Scientist: The target is a bacterial SnoaL-like domain-containing protein.

Its sequence: MSDPVDRYLAAWNETDPARRRDLVAETFAPDCRYVDPLIDATGRDALDAAIAGAQRQIGALFPGSPLRPLGTPETHHDVVRFRWAITPDGTEPAVIGSDVLTLDDRGLITSVIGFFDRFPAAAG

The starting binder: NKPMTDEDREVLEIHFVSAIAVERYGDREAFEELKELFKLIKAKPDVYGEELIGFQEQQYNFAKRRIQ

The predicted pose of the binder on its target:
Amino acid sequence: MSDPVDRYLAAWNETDPARRRDLVAETFAPDCRYVDPLIDATGRDALDAAIAGAQRQIGALFPGSPLRPLGTPETHHDVVRFRWAITPDGTEPAVIGSDVLTLDDRGLITSVIGFFDRFPAAAG
Amino acid sequence: NKPMTDEDREVLEIHFVSAIAVERYGDREAFEELKELFKLIKAKPDVYGEELIGFQEQQYNFAKRRIQ
Repeated sequence: MSDPVDRYLAAWNETDPARRRDLVAETFAPDCRYVDPLIDATGRDALDAAIAGAQRQIGALFPGSPLRPLGTPETHHDVVRFRWAITPDGTEPAVIGSDVLTLDDRGLITSVIGFFDRFPAAAG
Repeated sequence: NKPMTDEDREVLEIHFVSAIAVERYGDREAFEELKELFKLIKAKPDVYGEELIGFQEQQYNFAKRRIQ
């Protein structure tokens, strides 16, 4: 229960509300701030709600396509950088993100800074 | 919620891309697109659902703030 990237992705991929709330509490500090282009949430409740909304969007655009790790995470001190992908057809990523996590001394995530490295091209 | 058509999903995809473009580049044309797409999404709560509409509304509000 161990690798923060695994816990992060498990929380993001869990669609059962009760189980996701448990994973969020096991993964993120109570006052964690999560920032990416679409989300700016502080605290576990705001983050859980943002994940739920984002899951609805992801599920509509990329059915059955969980976030999976891409490449090898890099860690130094209390900071982790990693990439993830949504790959609907199993071969070509539709979305690639890069996240930087900061951990507290208990190993809980206190900060997430995220960017999209790849996203679908705008239609016509 | 009612099933989404391919057109409904396309609206979501363009909204997603437009929201990112506004935040990333301050793209005013993408903001006008986002505004129109959000109107379409809000008009179909039985298709998109309140949870997704609420999430999309947050994205619109972030974009509006980003543009000024």

All structures and binding outcomes here are computed predictions, not measurements.

Judge the Q59W variant, where the binder's Q59 in helix 3 rests against target L38: does predicted binding drop?

Colleague: Yes, it drops sharply. W59 keeps target L38, hydrogen-bonds to its backbone and reaches Q57, while binder E51 loses target A52. The contacts don't explain so large a loss, though tryptophan may be too bulky here.

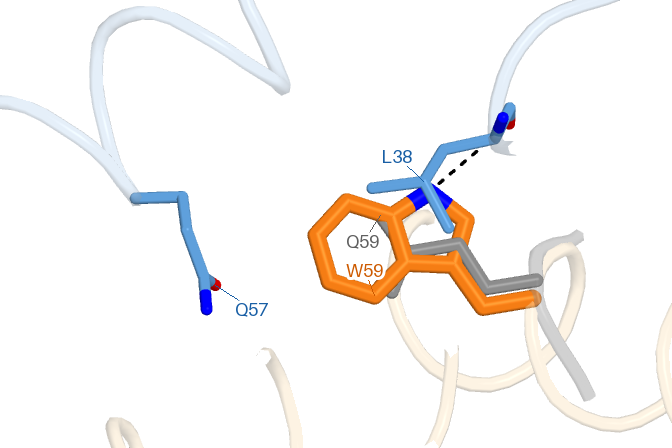
Q59W beside target L38 and Q57, with the old side chain gray, the new one orange and target residues blue. The close-ups each come from a single predicted structure, whose polar contacts are dashed; only those that persist from model to model count as bonds in the text.

Scientist: What happens to affinity when E23M and Q56L are introduced? E23 in helix 1 lies against target P37, and Q56 in helix 3 grazes target Q57.

Colleague: Predicted affinity rises, so this becomes the parent, the design that further mutations build on. Both positions keep their partners, and binder L12 and F16 gain target L61 and I58 respectively, though backbone hydrogen bonds to target R56 disappear. Methionine may suit proline's nonpolar ring better than glutamate does, but either mutation could be responsible.

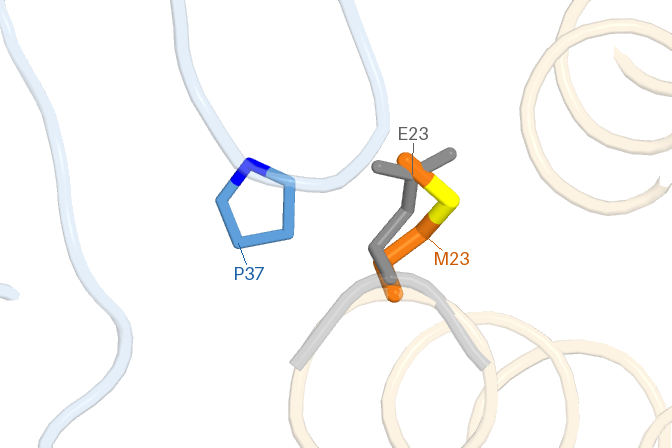
E23M with target P37.

Scientist: What's the likely effect of V17W with L52W? V17 in helix 1 touches target F119, P120 and A122, and L52 in helix 3 touches target R56 and Q57.

Colleague: Likely a large loss in binding. No reliable bound arrangement emerges, so the new contacts are unknown. One or both tryptophans may be too large to fit.

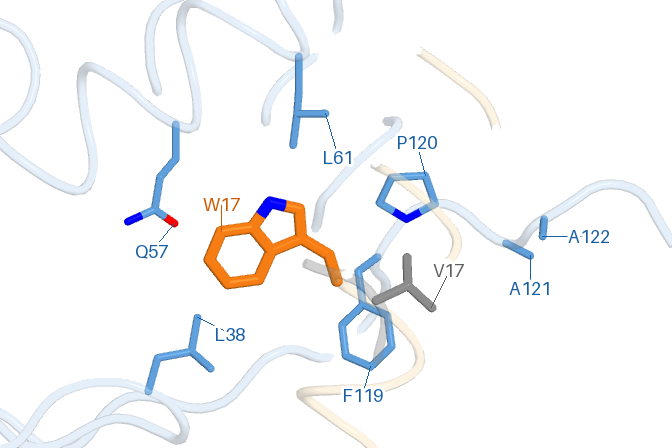
V17W with target residues including F119, P120 and A122.

Scientist: Are E13L and A21K together predicted to strengthen or weaken binding? In helix 1, E13 meets target L61 and P120, while A21 has no lasting contact.

Colleague: They're predicted to strengthen it, and both carry forward. L13 keeps the same nonpolar partners, which plausibly prefer leucine to a charge. K21 brushes target F119, and binder R24 gains a hydrogen bond to the target's F116 backbone, so I can't credit leucine alone.

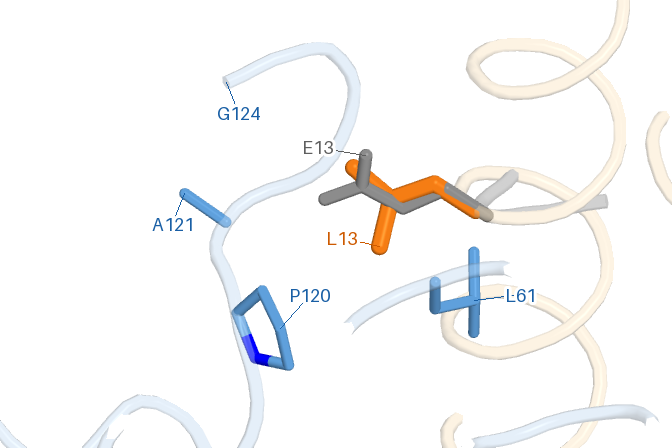
E13L with target residues including L61 and P120.

Scientist: Is binding lost with R24Q? Besides making that backbone bond, R24 in helix 1 leans on target F119.

Colleague: No, predicted binding improves, making this the parent. Q24 keeps the bond and nestles against target P37, F115 and F116, while binder F16 regains target F116. The shorter, neutral side chain probably fits more closely while still supplying a hydrogen-bond donor.

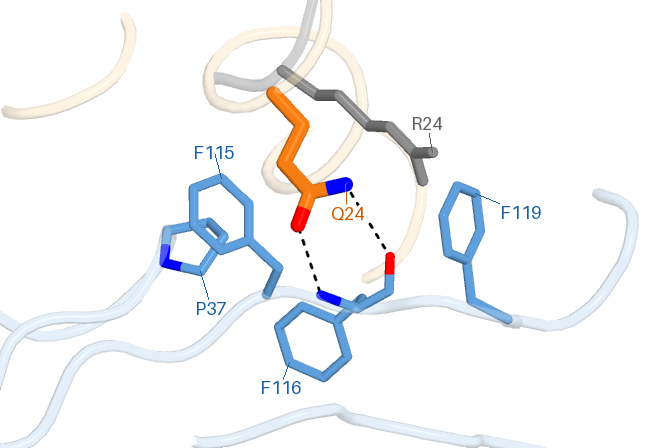
R24Q with target P37, F115, F116 and F119.

Scientist: Say what M23F with F62M does to the interaction. M23 touches target P37, and F62 in helix 3 covers target L38 and I39.

Colleague: It loosens the predicted interaction. F23 adds target L38, but M62 only skims L38 and leaves I39, and binder Q59 loses a hydrogen bond to target Q57. Removing the ring at 62 is a plausible cause, though F23 may contribute.

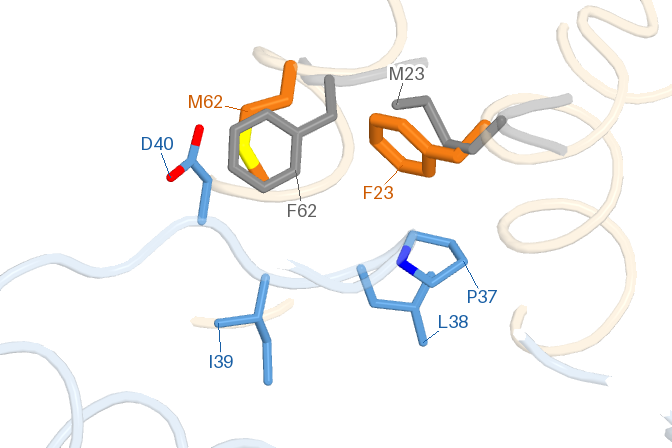
F62M and M23F with target P37, L38, I39 and D40.

Scientist: Judge F55W with N61E: does binding drop? In helix 3, F55 sits against target I39, A50, G53, A54 and Q57, while N61 has no regular partner.

Colleague: No, it's predicted to hold steady, and the parent stays. W55 covers the same residues and adds hydrogen bonds to target Q57 and the G53 backbone, while E61 remains uninvolved. Either aromatic ring seems able to cover this patch.

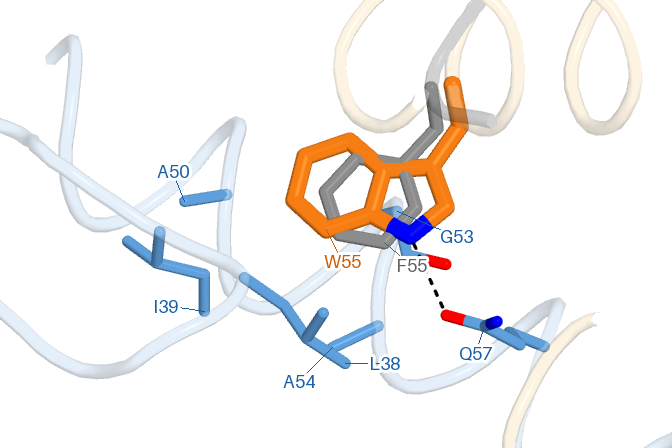
F55W with target I39, A50, G53, A54 and Q57.

Scientist: What happens to affinity with I14S? I14 in helix 1 just grazes target A122.

Colleague: Predicted affinity holds steady. S14 brushes target A123 instead, suggesting a peripheral position.

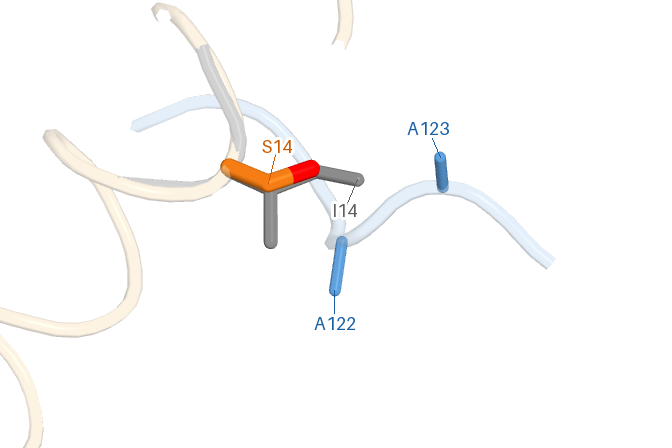
I14S with target A122 and A123.

Scientist: What's the likely effect of Q24M with F55M? Q24 bonds to the target's F116 backbone, and F55 covers the patch around target I39 and G53.

Colleague: Likely a loss in binding. M24 keeps target P37 and F116 but loses F115 and the hydrogen bond, and M55 retains only target G53. Methionine offers neither an amide nor a broad ring, and either absence could matter.

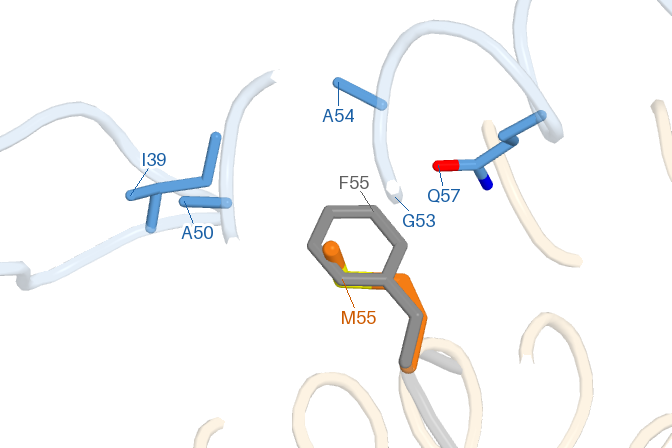
F55M with target I39, A50, G53, A54 and Q57.

Scientist: Is E10S with F16I predicted to strengthen or weaken binding? In helix 1, E10 skims target A123, while F16 sits among target L38, I58, L61, V95 and F116.

Colleague: It's predicted to weaken it. S10 has no stable contact, and I16 meets only target Q57. Isoleucine probably can't reach into that hydrophobic pocket, although the pair doesn't isolate its effect.

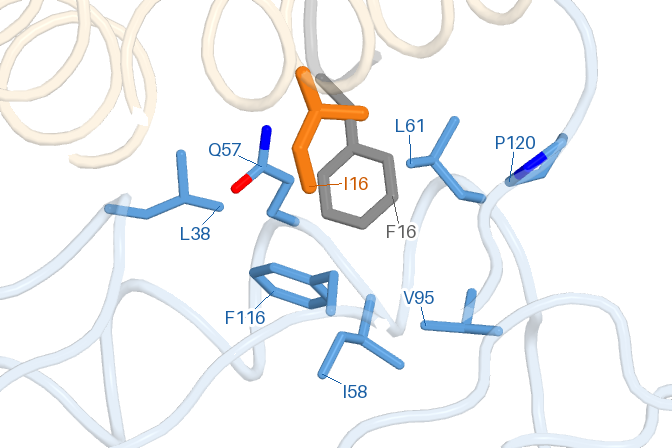
F16I with target L38, Q57, I58, L61, V95 and F116.

Scientist: Is binding lost with E51D and F62Y? E51 in helix 3 forms a salt bridge with target R56, and F62 lies on target L38 and I39.

Colleague: No, it's preserved in the prediction. The shorter D51 touches target R56 without the bridge, and Y62 keeps the ring's partners. The bridge therefore seems dispensable in this variant.

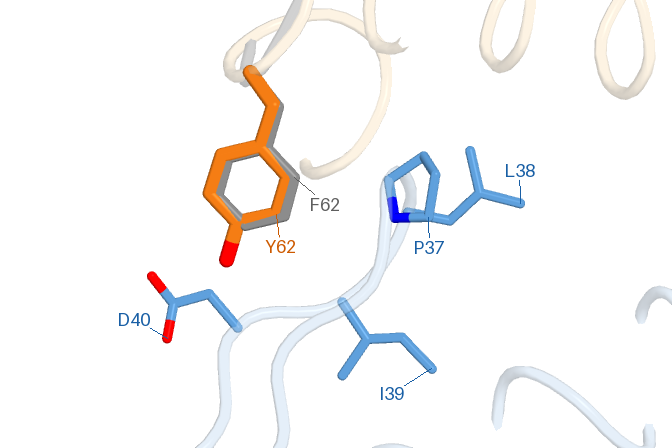
F62Y with target P37, L38, I39 and D40.

Scientist: Say what Y25F does to the interaction. Y25 in helix 1 only just reaches target F119.

Colleague: Nothing notable; the modelled interaction holds. F25 settles more fully against target F119, but the hydroxyl appears to matter little either way.

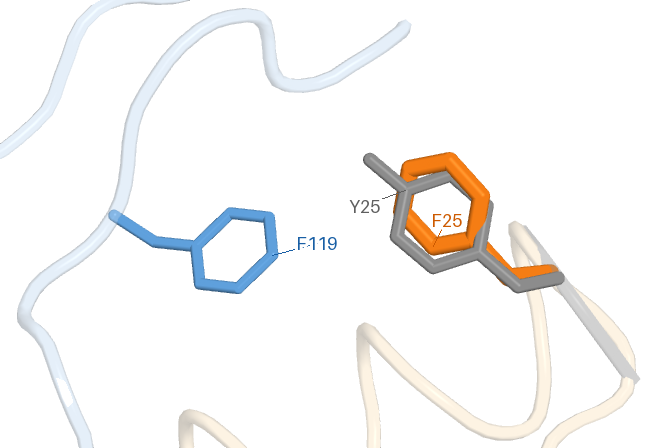
Y25F with target F119.

Scientist: Judge M4F with M23W: does binding drop? M4, in a loop, touches target A60, and M23 touches target P37.

Colleague: Yes, predicted binding drops steeply. Both rings keep those partners, and binder R9 and I14 even gain contacts, so the contacts leave the loss unexplained. Both variants with an aromatic at 23 fare worse, hinting at a size limit, but each carries another mutation.

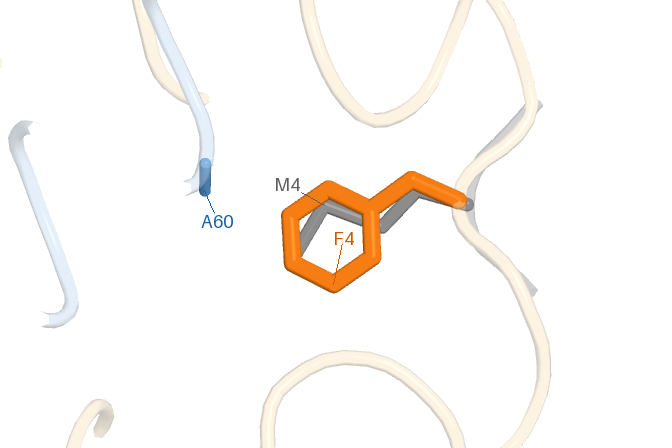
M4F with target A60.

Scientist: What happens to affinity with R9K and I14M? R9 in helix 1 lightly touches target A60 and L61, and I14 grazes target A122.

Colleague: Computed affinity holds steady. K9 keeps those faint contacts, and M14 has no consistent partner. Both positions probably contribute little.

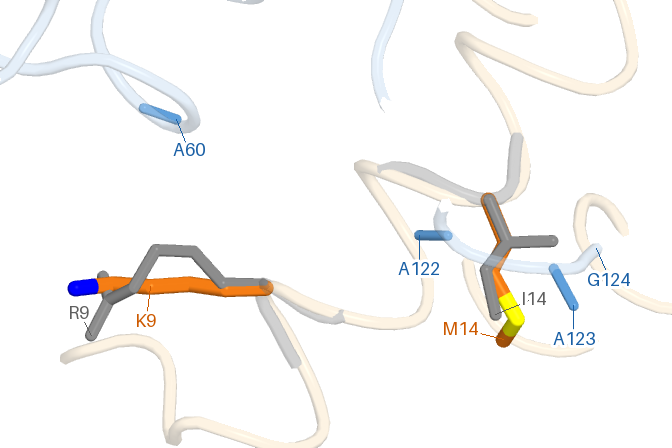
R9K and I14M with target A60, A122, A123 and G124.

Scientist: What's the likely effect of I20M with Q59R? I20 in helix 1 meets target L38, F116 and F119, while Q59 touches target L38 and hydrogen-bonds to Q57.

Colleague: Likely a large loss in binding. Those contacts persist, and M20 adds target P37. However, binder L12 and F16 both lose target L61, and F16 also leaves target V95. The longer side chains may shift helix 1 in the pocket.

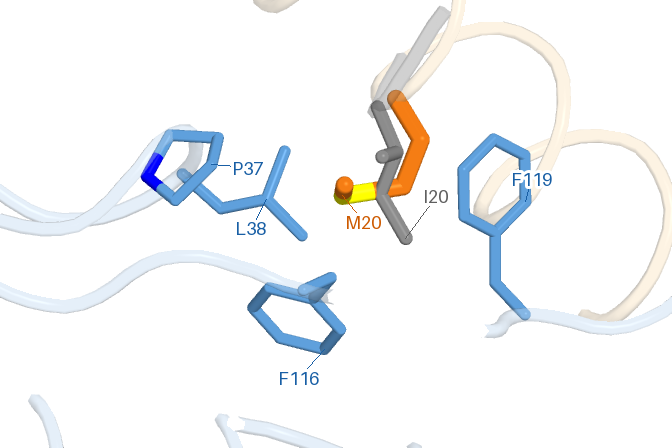
I20M with target P37, L38, F116 and F119.

Scientist: Is Y25V predicted to strengthen or weaken binding? The parent still has Y25 brushing target F119.

Colleague: Neither; predicted binding stays about the same. V25 makes no lasting contact, so a ring here seems unnecessary.

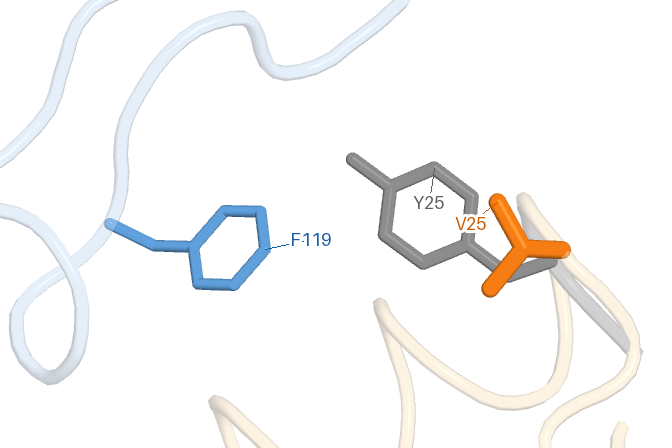
Y25V with target F119.

Scientist: Is binding lost with A19W and Q59F? A19 in helix 1 grazes target L38, and Q59 meets target L38 and Q57.

Colleague: Yes, predicted binding declines greatly. Both rings contact target L38, and F59 adds target I39 but cannot hydrogen-bond to Q57. Binder F16, I20 and F55 lose target V95, L38 and I39 respectively, suggesting that the added bulk displaces its neighbors.

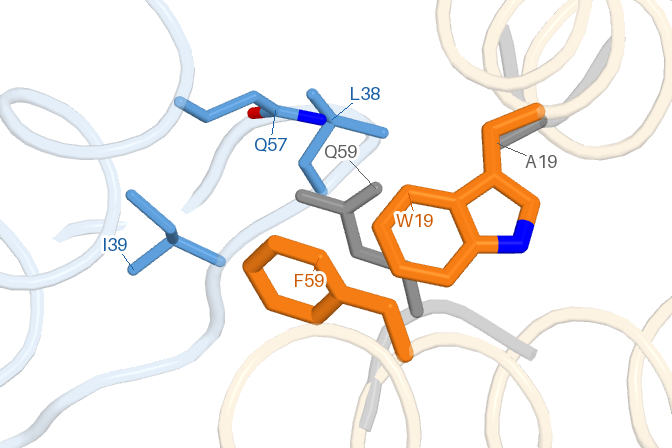
Q59F and A19W with target L38, I39 and Q57.

Scientist: Say what A19W does when paired with Q24I. A19 skims target L38, while Q24 touches target P37, F115 and F116 and makes its backbone bond.

Colleague: The pair greatly loosens the predicted interaction. W19 presses on target P37 and L38, while I24 loses the bond and merely brushes target F119. Binder F16 loses target L38, I58 and V95. Crowding at 19 and the missing donor at 24 could both contribute.

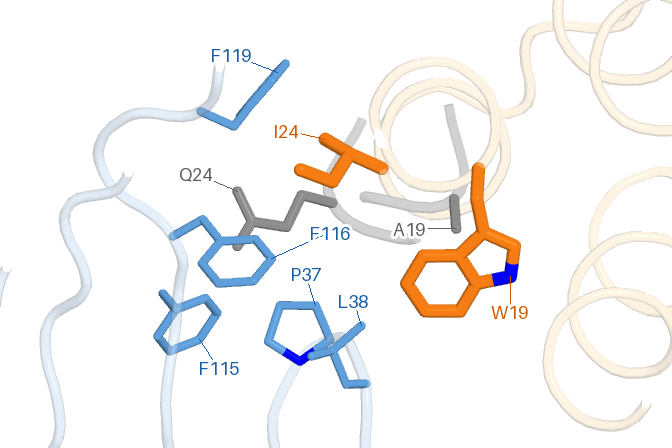
Q24I and A19W with target P37, L38, F115, F116 and F119.

Scientist: Judge E33K with F62Y: does binding drop? E33 in helix 2 has no stable contact, and F62 covers target L38 and I39.

Colleague: No, it's expected to hold steady. Y62 keeps those partners, and K33 hydrogen-bonds to the backbone of target A123 and G124. That chain end may be too mobile for the bonds to add much.

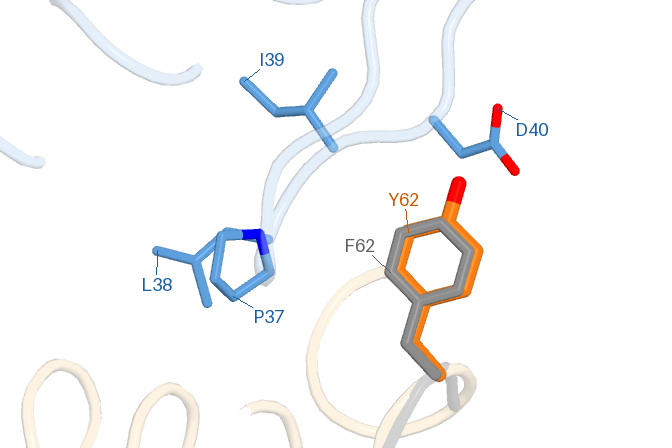
F62Y with target P37, L38, I39 and D40.

Scientist: Which design comes out best overall?

Colleague: The parent carrying E13L, A21K, E23M, R24Q and Q56L, which is predicted to bind far better than the start, with a confidently modelled interface.

Its sequence: NKPMTDEDREVLLIHFVSAIKVMQYGDREAFEELKELFKLIKAKPDVYGEELIGFLEQQYNFAKRRIQ

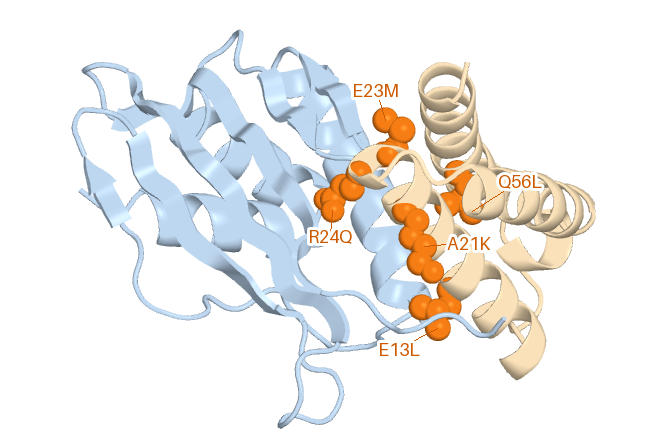
The final complex, with the target pale blue, the binder pale orange and side chains that differ from the start as orange spheres.

Scientist: What does this target want from a binder?

Colleague: The predictions favor a mostly hydrophobic face on binder helices 1 and 3. In helix 1, F16 fills the pocket lined by target L38, I58, L61, V95 and F116, supported by moderately sized nonpolar residues at binder positions 13, 17, 20 and 23. Helix 3 supplies leucines at 52 and 56 near target Q57, and aromatic rings at 55 and 62 around target I39.

Glutamine is favored where that face needs hydrogen bonds: at 24 for the target's F116 backbone, and at 59 for target Q57. Binder positions 9, 14, 25, 33, 51 and 61 tolerate the changes tried.

The predictions argue against tryptophan at 59 and, less certainly because the mutations come in pairs, against extra bulk at 4, 17, 19, 23 or 52, a longer side chain at 20, a nonpolar residue at 24, or removing the rings at 16, 55 and 62.